Client: A lone histidine sits on a loop at this site of the target, a DUF1697 domain-containing protein. What holds a minibinder there?

Target: MNDYVALLHSIVLGPGKRLIMADLRALAEELGFAECKTLVATGNLVFCAEAAPVREIEDRLERAFETRFGRHVDILVRSGRDWLKLAADNPFPHGNPPDVCVRVMREPLDENVLGLFDKSRQREEVAVVGGDLWIDFRGKPSESRLLSVLTTKRLGIGTTRNANTVNGLAEMLR

Starting binder: DIEELKKEIMEVLKEKGVEPDLIDLMEEFMEVSDEEVIYALLEMMKGMNKEDIEKLIRKLYYAYFIQ

Predicted complex (target, then binder):
């Protein structure tokens, strides 16, 4: 049995309808996952399961989600061990935690993607660490021109969380 | 229909001269939004200038995708 973290890219199910975290936990329990817990209401799940390739767990969750809720959502999974390493390897540990974010990638990024930020970057700092993209916005993220790069079209499948969420999930694994 | 609303938003954004990168950002936002939100945004954007639309797009993306 290994610990895992799953991140949903969206919790919107339809007009005026959002996923309830109790239903997300129930979905995971129906798959046979144990110790299912959620952090906040934005689609962050921690659970225990038999060891399997992360892509297989992502596929199982995505298929079950679509069957249960009627729409597809990208779900990014990391083992508990890899999540603890991701959290520890934050290249901006002195930044303001709500303004430090990571895009957790399905396919690892090459450092060459940092060039996509050259046109838009001002005071922000960016780094690729372990194939994931870290940003310290060094100011209000909602005012940053870098947001236009953080898309599936530009970077591939992934989802973004701030450092408070990253660390909160890490604490739940301990 | 949500697909027709998405097409109308894209036409408004292009007509207003919104930066292509922000049009792409709006497109990703609309894939996770409901029809009522998209309709309201379309009506708002018709009366907005380019700069205010671009600020709105960034705020929406941040509010929905950075947790």
């Amino acid at each position: 049995m290994n610990d895992y973290v799953a991140l949903l890219h969206s919790i919107v199910l339809g007009p005026g309808k959002r996923l309830i975290m109790a239903d997300l936990r129930a979905l995971a329990e129906e798959l046979g996952f144990a110790e299912c817990k959620t952090l906040v209401a934005t689609g962050n799940l921690v659970f225990c399961a038999e060891a399997a390739p992360v892509r297989e767990i992502e596929d199982r969750l995505e298929r079950a989600f679509e069957t249960r809720f009627g729409r597809h959502v990208d779900i990014l999974v990391r083992s508990g061990r890899d999540w603890l390493k991701l959290a520890a390897d934050n290249p901006f540990p002195h930044g303001n935690p709500p303004d430090v974010c990571v895009r957790v990638m399905r396919e690892p990024l090459d450092e060459n993607v940092l060039g996509l930020f050259d046109k838009s970057r001002q005071r922000e700092e960016v780094a690729v660490v372990g194939g994931d993209l870290w940003i310290d916005f060094r100011g209000k993220p909602s005012e940053s021109r870098l947001l236009s790069v953080l898309t599936t079209k530009r970077l591939g499948i992934g989802t973004t969380r701030n450092a408070n969420t990253v660390n909160g999930l890490a604490e739940m694994l301990r | 229909d949500i697909e027709e609303l998405k097409k109308e938003i894209m036409e408004v954004l292009k007509e207003k001269g919104v930066e292509p990168d922000l049009i792409d950002l709006m497109e990703e936002f609309m894939e996770v939004s409901d029809e009522e939100v998209i309709y309201a945004l379309l009506e708002m954007m018709k009366g907005m200038n380019k700069e205010d639309i671009e600020k709105l797009i960034r705020k929406l993306y941040y509010a929905y995708f950075i947790q």

Consultant: The binder's second and fourth helices and its tail cover a patch that includes the target's His9, Leu147, Arg145, Lys153 and Arg154. All structures and effects here are computed predictions, not measurements.

Client: Is the effect of changing the binder's Glu31 to Gln positive, negative or null?

Consultant: Null, as predicted. Either side chain only grazes the target's Arg71, so the charge seems dispensable.

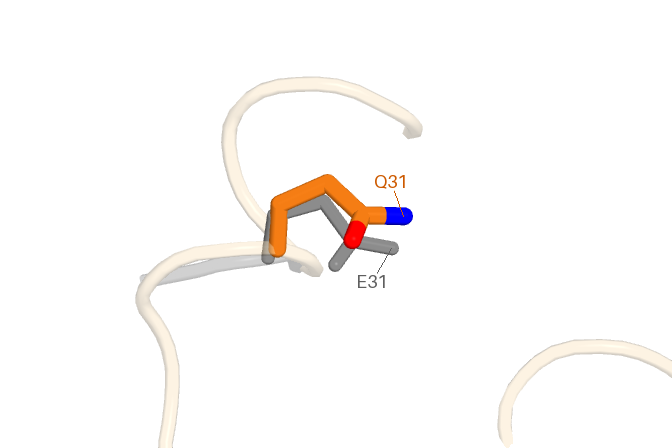
Glu31 to Gln, with the old side chain gray and the new one orange; target residues, blue in close-ups, are too distant to appear. Here and below, any dashes link polar atoms that lie close in one sampled model; the text goes by what most predictions agree on, which may be fewer bonds.

Client: Is a mutant with Glu28 to Arg, Lys59 to His, Phe65 to Pro and Gln67 to Met worthwhile?

Consultant: Probably not; predicted binding falls sharply. Glu28 and Phe65 normally meet the target's His9, and Gln67 lies against its Thr42 and Arg161. This mutant has no reliable placement, and no single change can be blamed.

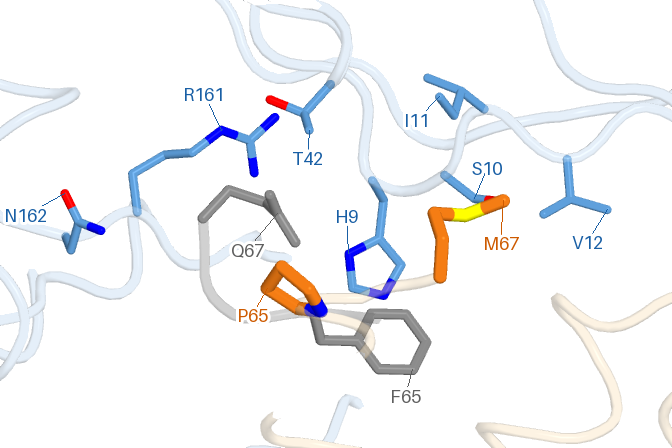
Gln67 to Met and Phe65 to Pro, overlaid on the earlier pose near the target's His9, Thr42 and Arg161.

Client: Does binding drop with Glu28 to Pro?

Consultant: No, it holds steady in the prediction. Glu28's hydrogen bonds to the target's His9 and Thr152 vanish, along with some packing elsewhere, so they appear to contribute little.

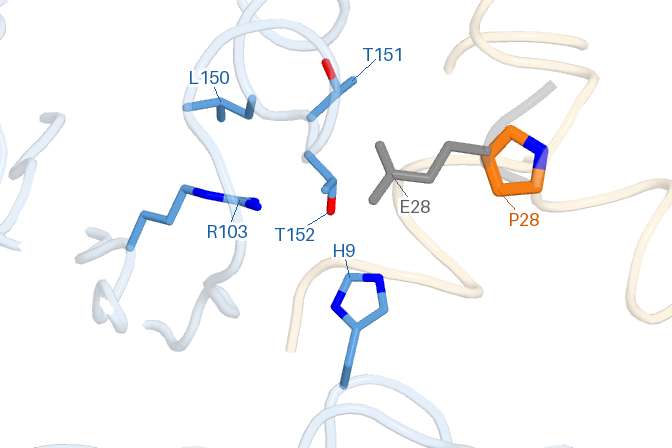
Glu28 to Pro near the target's His9 and Thr152.

Client: Should Asp21 to Asn, Asp24 to Gln, Glu28 to Lys and Tyr61 to Trp together increase affinity?

Consultant: No, a decrease is expected, and the pose becomes uncertain. Asp21 and Asp24 can no longer form salt bridges with the target's Arg154 and Lys153. Making this helix less acidic may hurt, though the changes aren't separated.

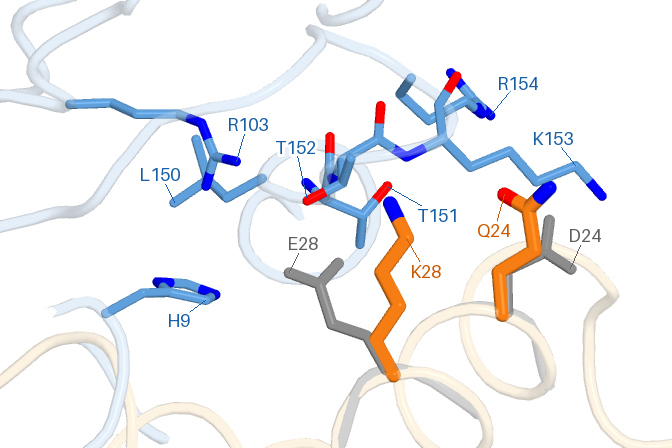
Glu28 to Lys and Asp24 to Gln, overlaid on the earlier pose near the target's His9, Lys153 and Arg154.

Client: Stronger or weaker with Val32 to Pro?

Consultant: Neither; predicted binding is about equal. Valine touches the target's Ser10, while proline meets Val12 and its backbone hydrogen-bonds to Arg71. It looks like an even trade.

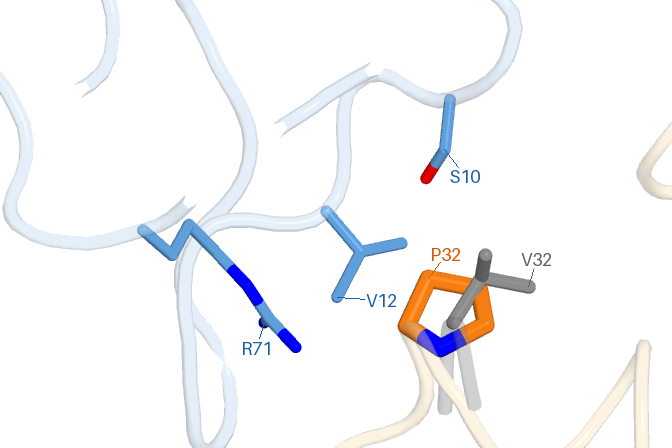
Val32 to Pro beside the target's Ser10, Val12 and Arg71.

Client: Does Glu28 to Leu make the association less stable?

Consultant: No, modelled stability is about the same. Like proline, leucine gives up the hydrogen bonds and finds no lasting partner.

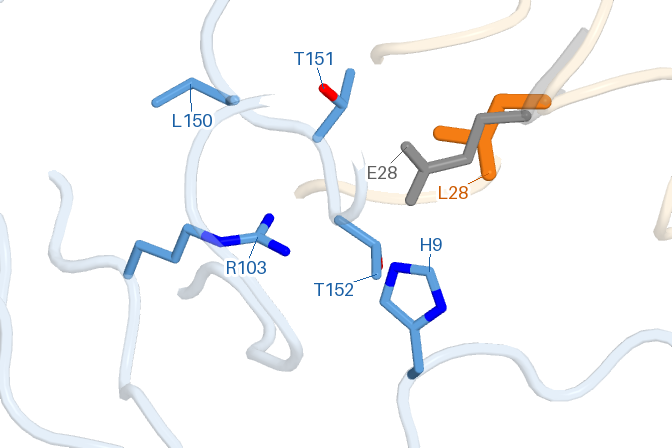
Glu28 to Leu near the target's His9, Thr151 and Thr152.

Client: What effect does Tyr62 to Ile have on affinity?

Consultant: None is predicted. Isoleucine keeps tyrosine's contacts with the target's Pro141 and Ser142 and adds Leu147, so the ring seems optional.

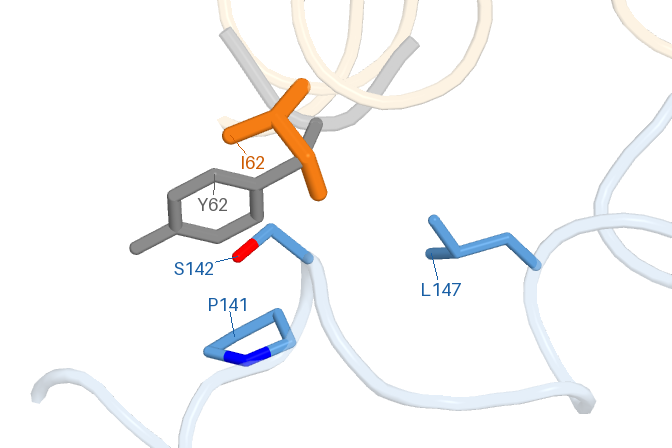
Tyr62 to Ile beside the target's Pro141, Ser142 and Leu147.

Client: Is Asp21 to Asn worth making alone?

Consultant: Not for binding; no change is expected. The salt bridge to the target's Arg154 becomes a hydrogen bond, and the binder's Asp24 picks up the charge pairing, perhaps compensating.

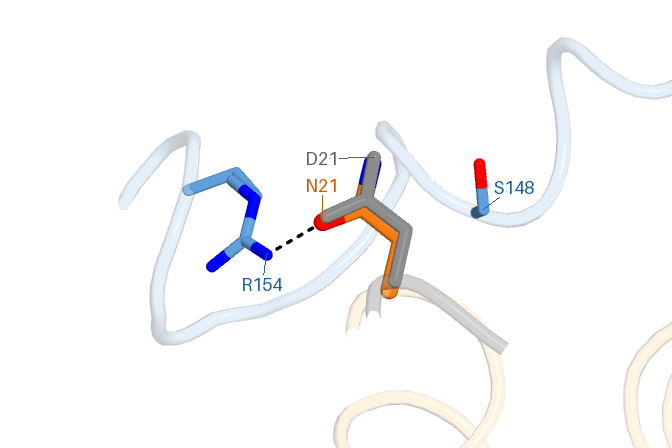
Asp21 to Asn beside the target's Ser148 and Arg154.

Client: Does binding drop with Met26 to Phe?

Consultant: No, predicted binding climbs, and this becomes the baseline. Neither residue keeps contact with the target, so any explanation is indirect. The binder's Arg58 now rests against the target's Leu147, perhaps because the helices settle differently.

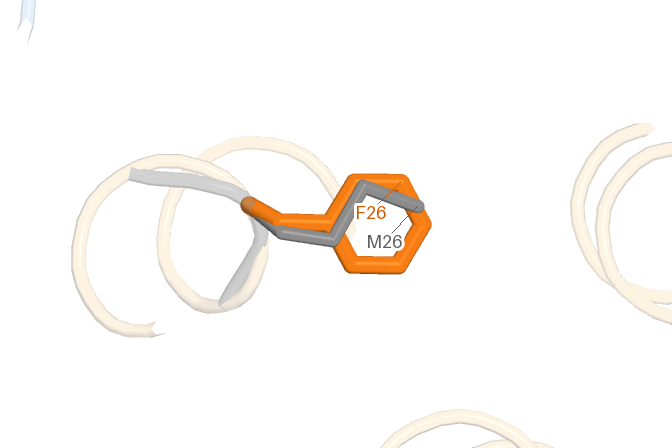
Met26 to Phe, with no target residue close enough to draw.

Client: Is Asp21 to Phe expected to raise affinity?

Consultant: No, a large decrease is expected. The salt bridge to the target's Arg154 is lost and no dependable pose emerges. Asparagine was tolerated earlier, so lost charge alone seems an insufficient explanation.

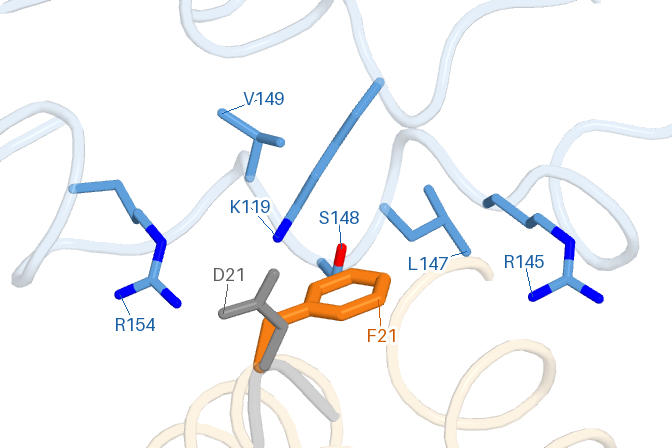
Asp21 to Phe, overlaid on the earlier pose near the target's Arg145, Ser148 and Arg154.

Client: Stronger or weaker with Gln67 to His?

Consultant: Stronger, by prediction, so it joins the baseline. In the preceding baseline, glutamine only skims the target. Histidine lies against the target's Thr42 and Arg161, with its backbone hydrogen-bonded to Thr160 and Thr165. The flat ring may help seat the tail.

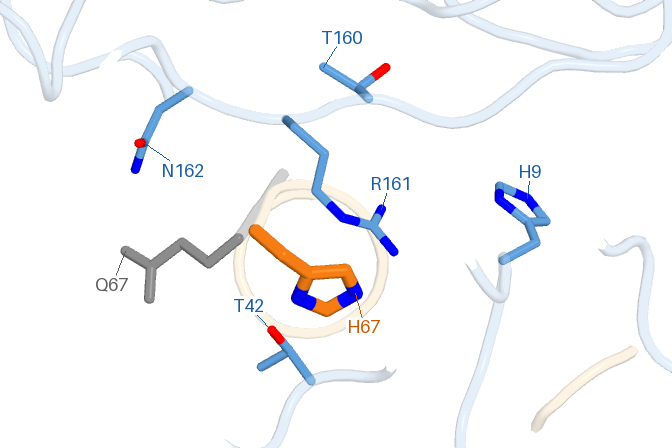
Gln67 to His among the target's Thr42, Thr160 and Arg161.

Client: Do Asp24 to Lys, Glu31 to Met, Asp34 to Asn and Ile66 to Val destabilize the association?

Consultant: Yes, it is predicted to be far less stable, with no trustworthy pose. Asp24 pairs with the target's Lys153 and Arg154, which could repel a lysine. But Asp34's hold on the target's Gly14 to Gly16 loop and Ile66's on Thr160 may also suffer.

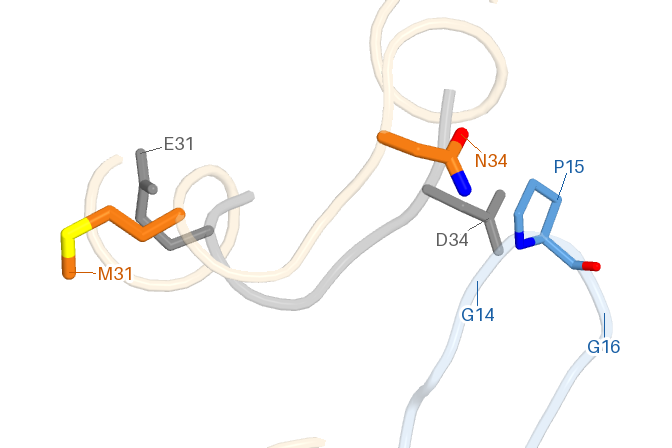
Asp34 to Asn and Glu31 to Met, with the target's Gly14, Pro15 and Gly16.

Client: Is Arg58 to Leu positive, negative or null?

Consultant: Positive in the prediction, and it enters the baseline. Leucine keeps the contact with the target's Leu147 and adds Ser144. The binder's Asp21 switches from the target's Arg154 to Arg145 and Ser148. A compact hydrophobic group plausibly suits Leu147, and it removes a positive charge near Arg145.

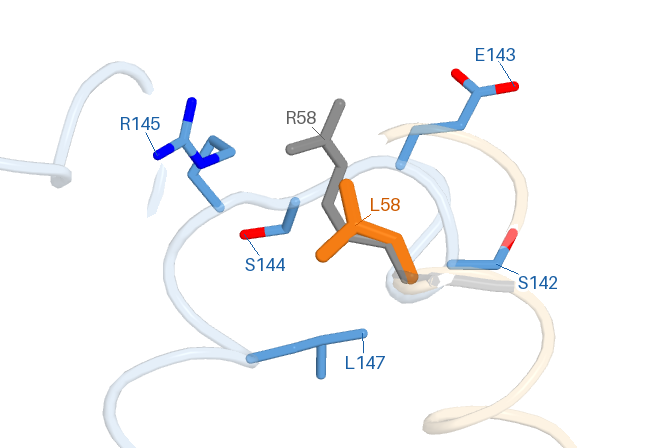
Arg58 to Leu beside the target's Ser144, Arg145 and Leu147.

Client: Is Asp21 to Phe worthwhile on this baseline?

Consultant: Not for binding; no change is expected. The ring lies against the target's Ser148 and Arg154, while the binder's Glu54 takes over the salt bridge to Arg145. The same change was very costly before, so its effect evidently depends on its surroundings.

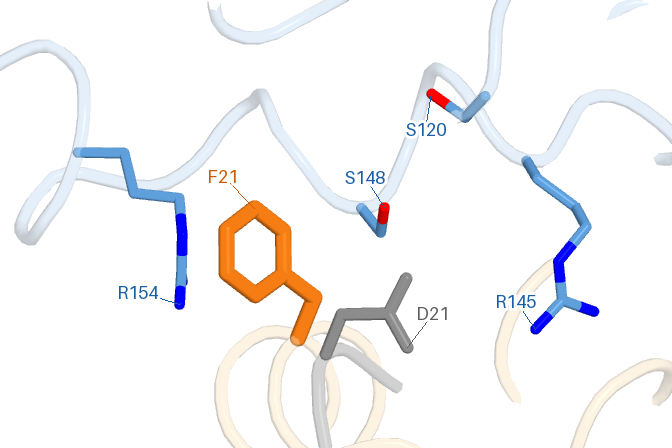
Asp21 to Phe beside the target's Arg145, Ser148 and Arg154.

Client: Does binding drop with Leu22 to His?

Consultant: Yes, predicted binding drops. Leucine leans on the target's Arg145, which histidine hardly reaches, and the binder's Asp21 swings back to Arg154. Losing that nonpolar support may be the cost.

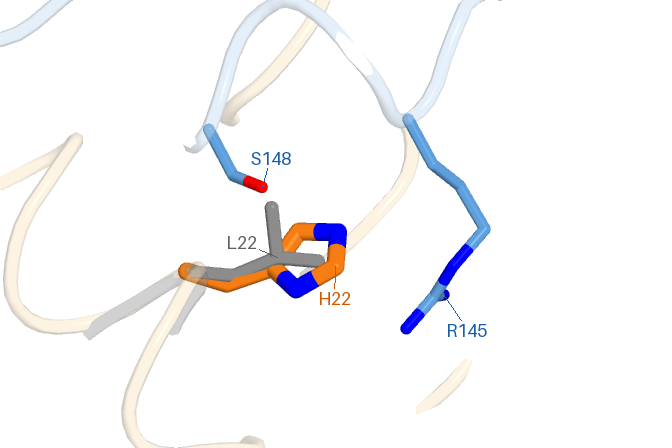
Leu22 to His near the target's Arg145 and Ser148.

Client: Should Leu58 to Phe increase affinity?

Consultant: No, a steep decrease is expected. The ring still meets the target's Leu147 but trades Ser144 for Arg145, and the binder's Asp21 loses Arg145 and Ser148. Phenylalanine is probably too bulky here.

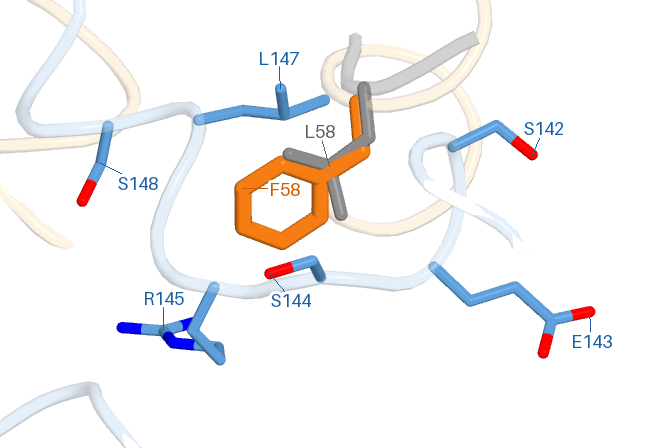
Leu58 to Phe beside the target's Ser144, Arg145 and Leu147.

Client: Stronger or weaker with Pro20 to Glu, Asp21 to Phe, Leu25 to Ala and Tyr61 to Phe?

Consultant: Stronger, as modelled, making this the baseline. Glu20 forms a salt bridge with the target's Arg154 where proline had no partner, and the binder's Glu19 pairs with Arg145. Phe21 covers the target's Ser148, Val149 and Arg154. Phe61 exchanges a hydrogen bond to Leu150's backbone for packing against Leu147, Leu150 and Thr151, perhaps using room left as the smaller Ala25 withdraws from Leu147. The credit belongs to the set.

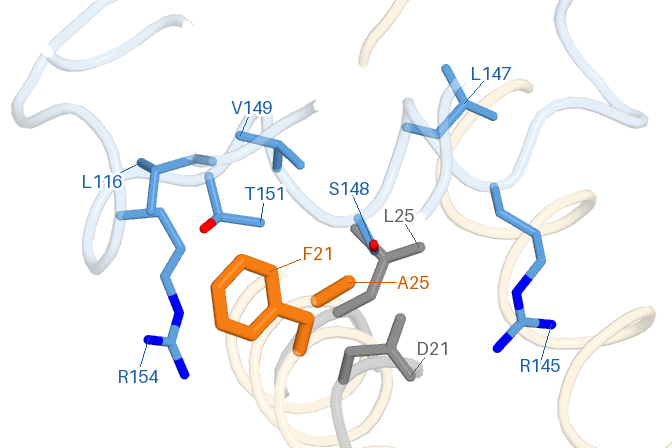
Asp21 to Phe and Leu25 to Ala near the target's Leu147, Ser148, Val149 and Arg154.

Client: Which design is best overall?

Consultant: That mutant, which carries Glu20, Phe21, Ala25, Phe26, Leu58, Phe61 and His67. It has a confidently modelled interface and is predicted to bind far better than the start.

Final binder: DIEELKKEIMEVLKEKGVEEFLIDAFEEFMEVSDEEVIYALLEMMKGMNKEDIEKLILKLFYAYFIH

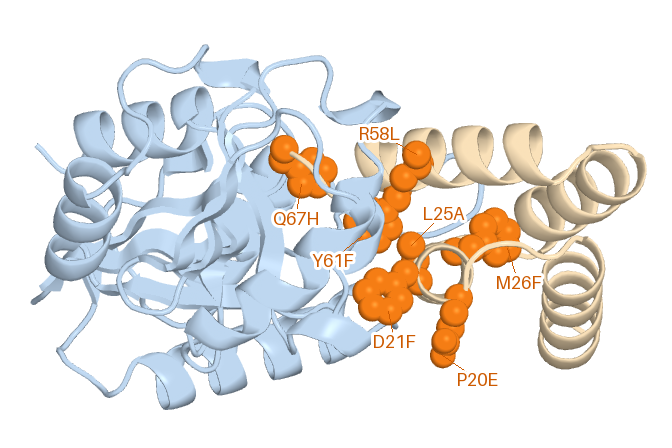
The final complex, with the target pale blue, the binder pale orange and side chains that differ from the start as orange spheres.

Client: So what does this target want?

Consultant: The predictions favor nonpolar side chains around its Leu147: leucine at binder position 58 and, within the combination tried, phenylalanine at 61. They favor acids at binder positions 19, 20, 24 and 54, facing the target's Arg145, Lys153 and Arg154, though none is tested alone. Leucine at 22, histidine at 67 and, indirectly, phenylalanine at 26 are also preferred.

Binder positions 28, 31, 32 and 62 tolerate the single changes tried, while phenylalanine at 21 depends on context. Avoid phenylalanine at 58 and histidine at 22. Be wary of positive charges at 24 or 28, which appear only in combinations predicted to weaken binding.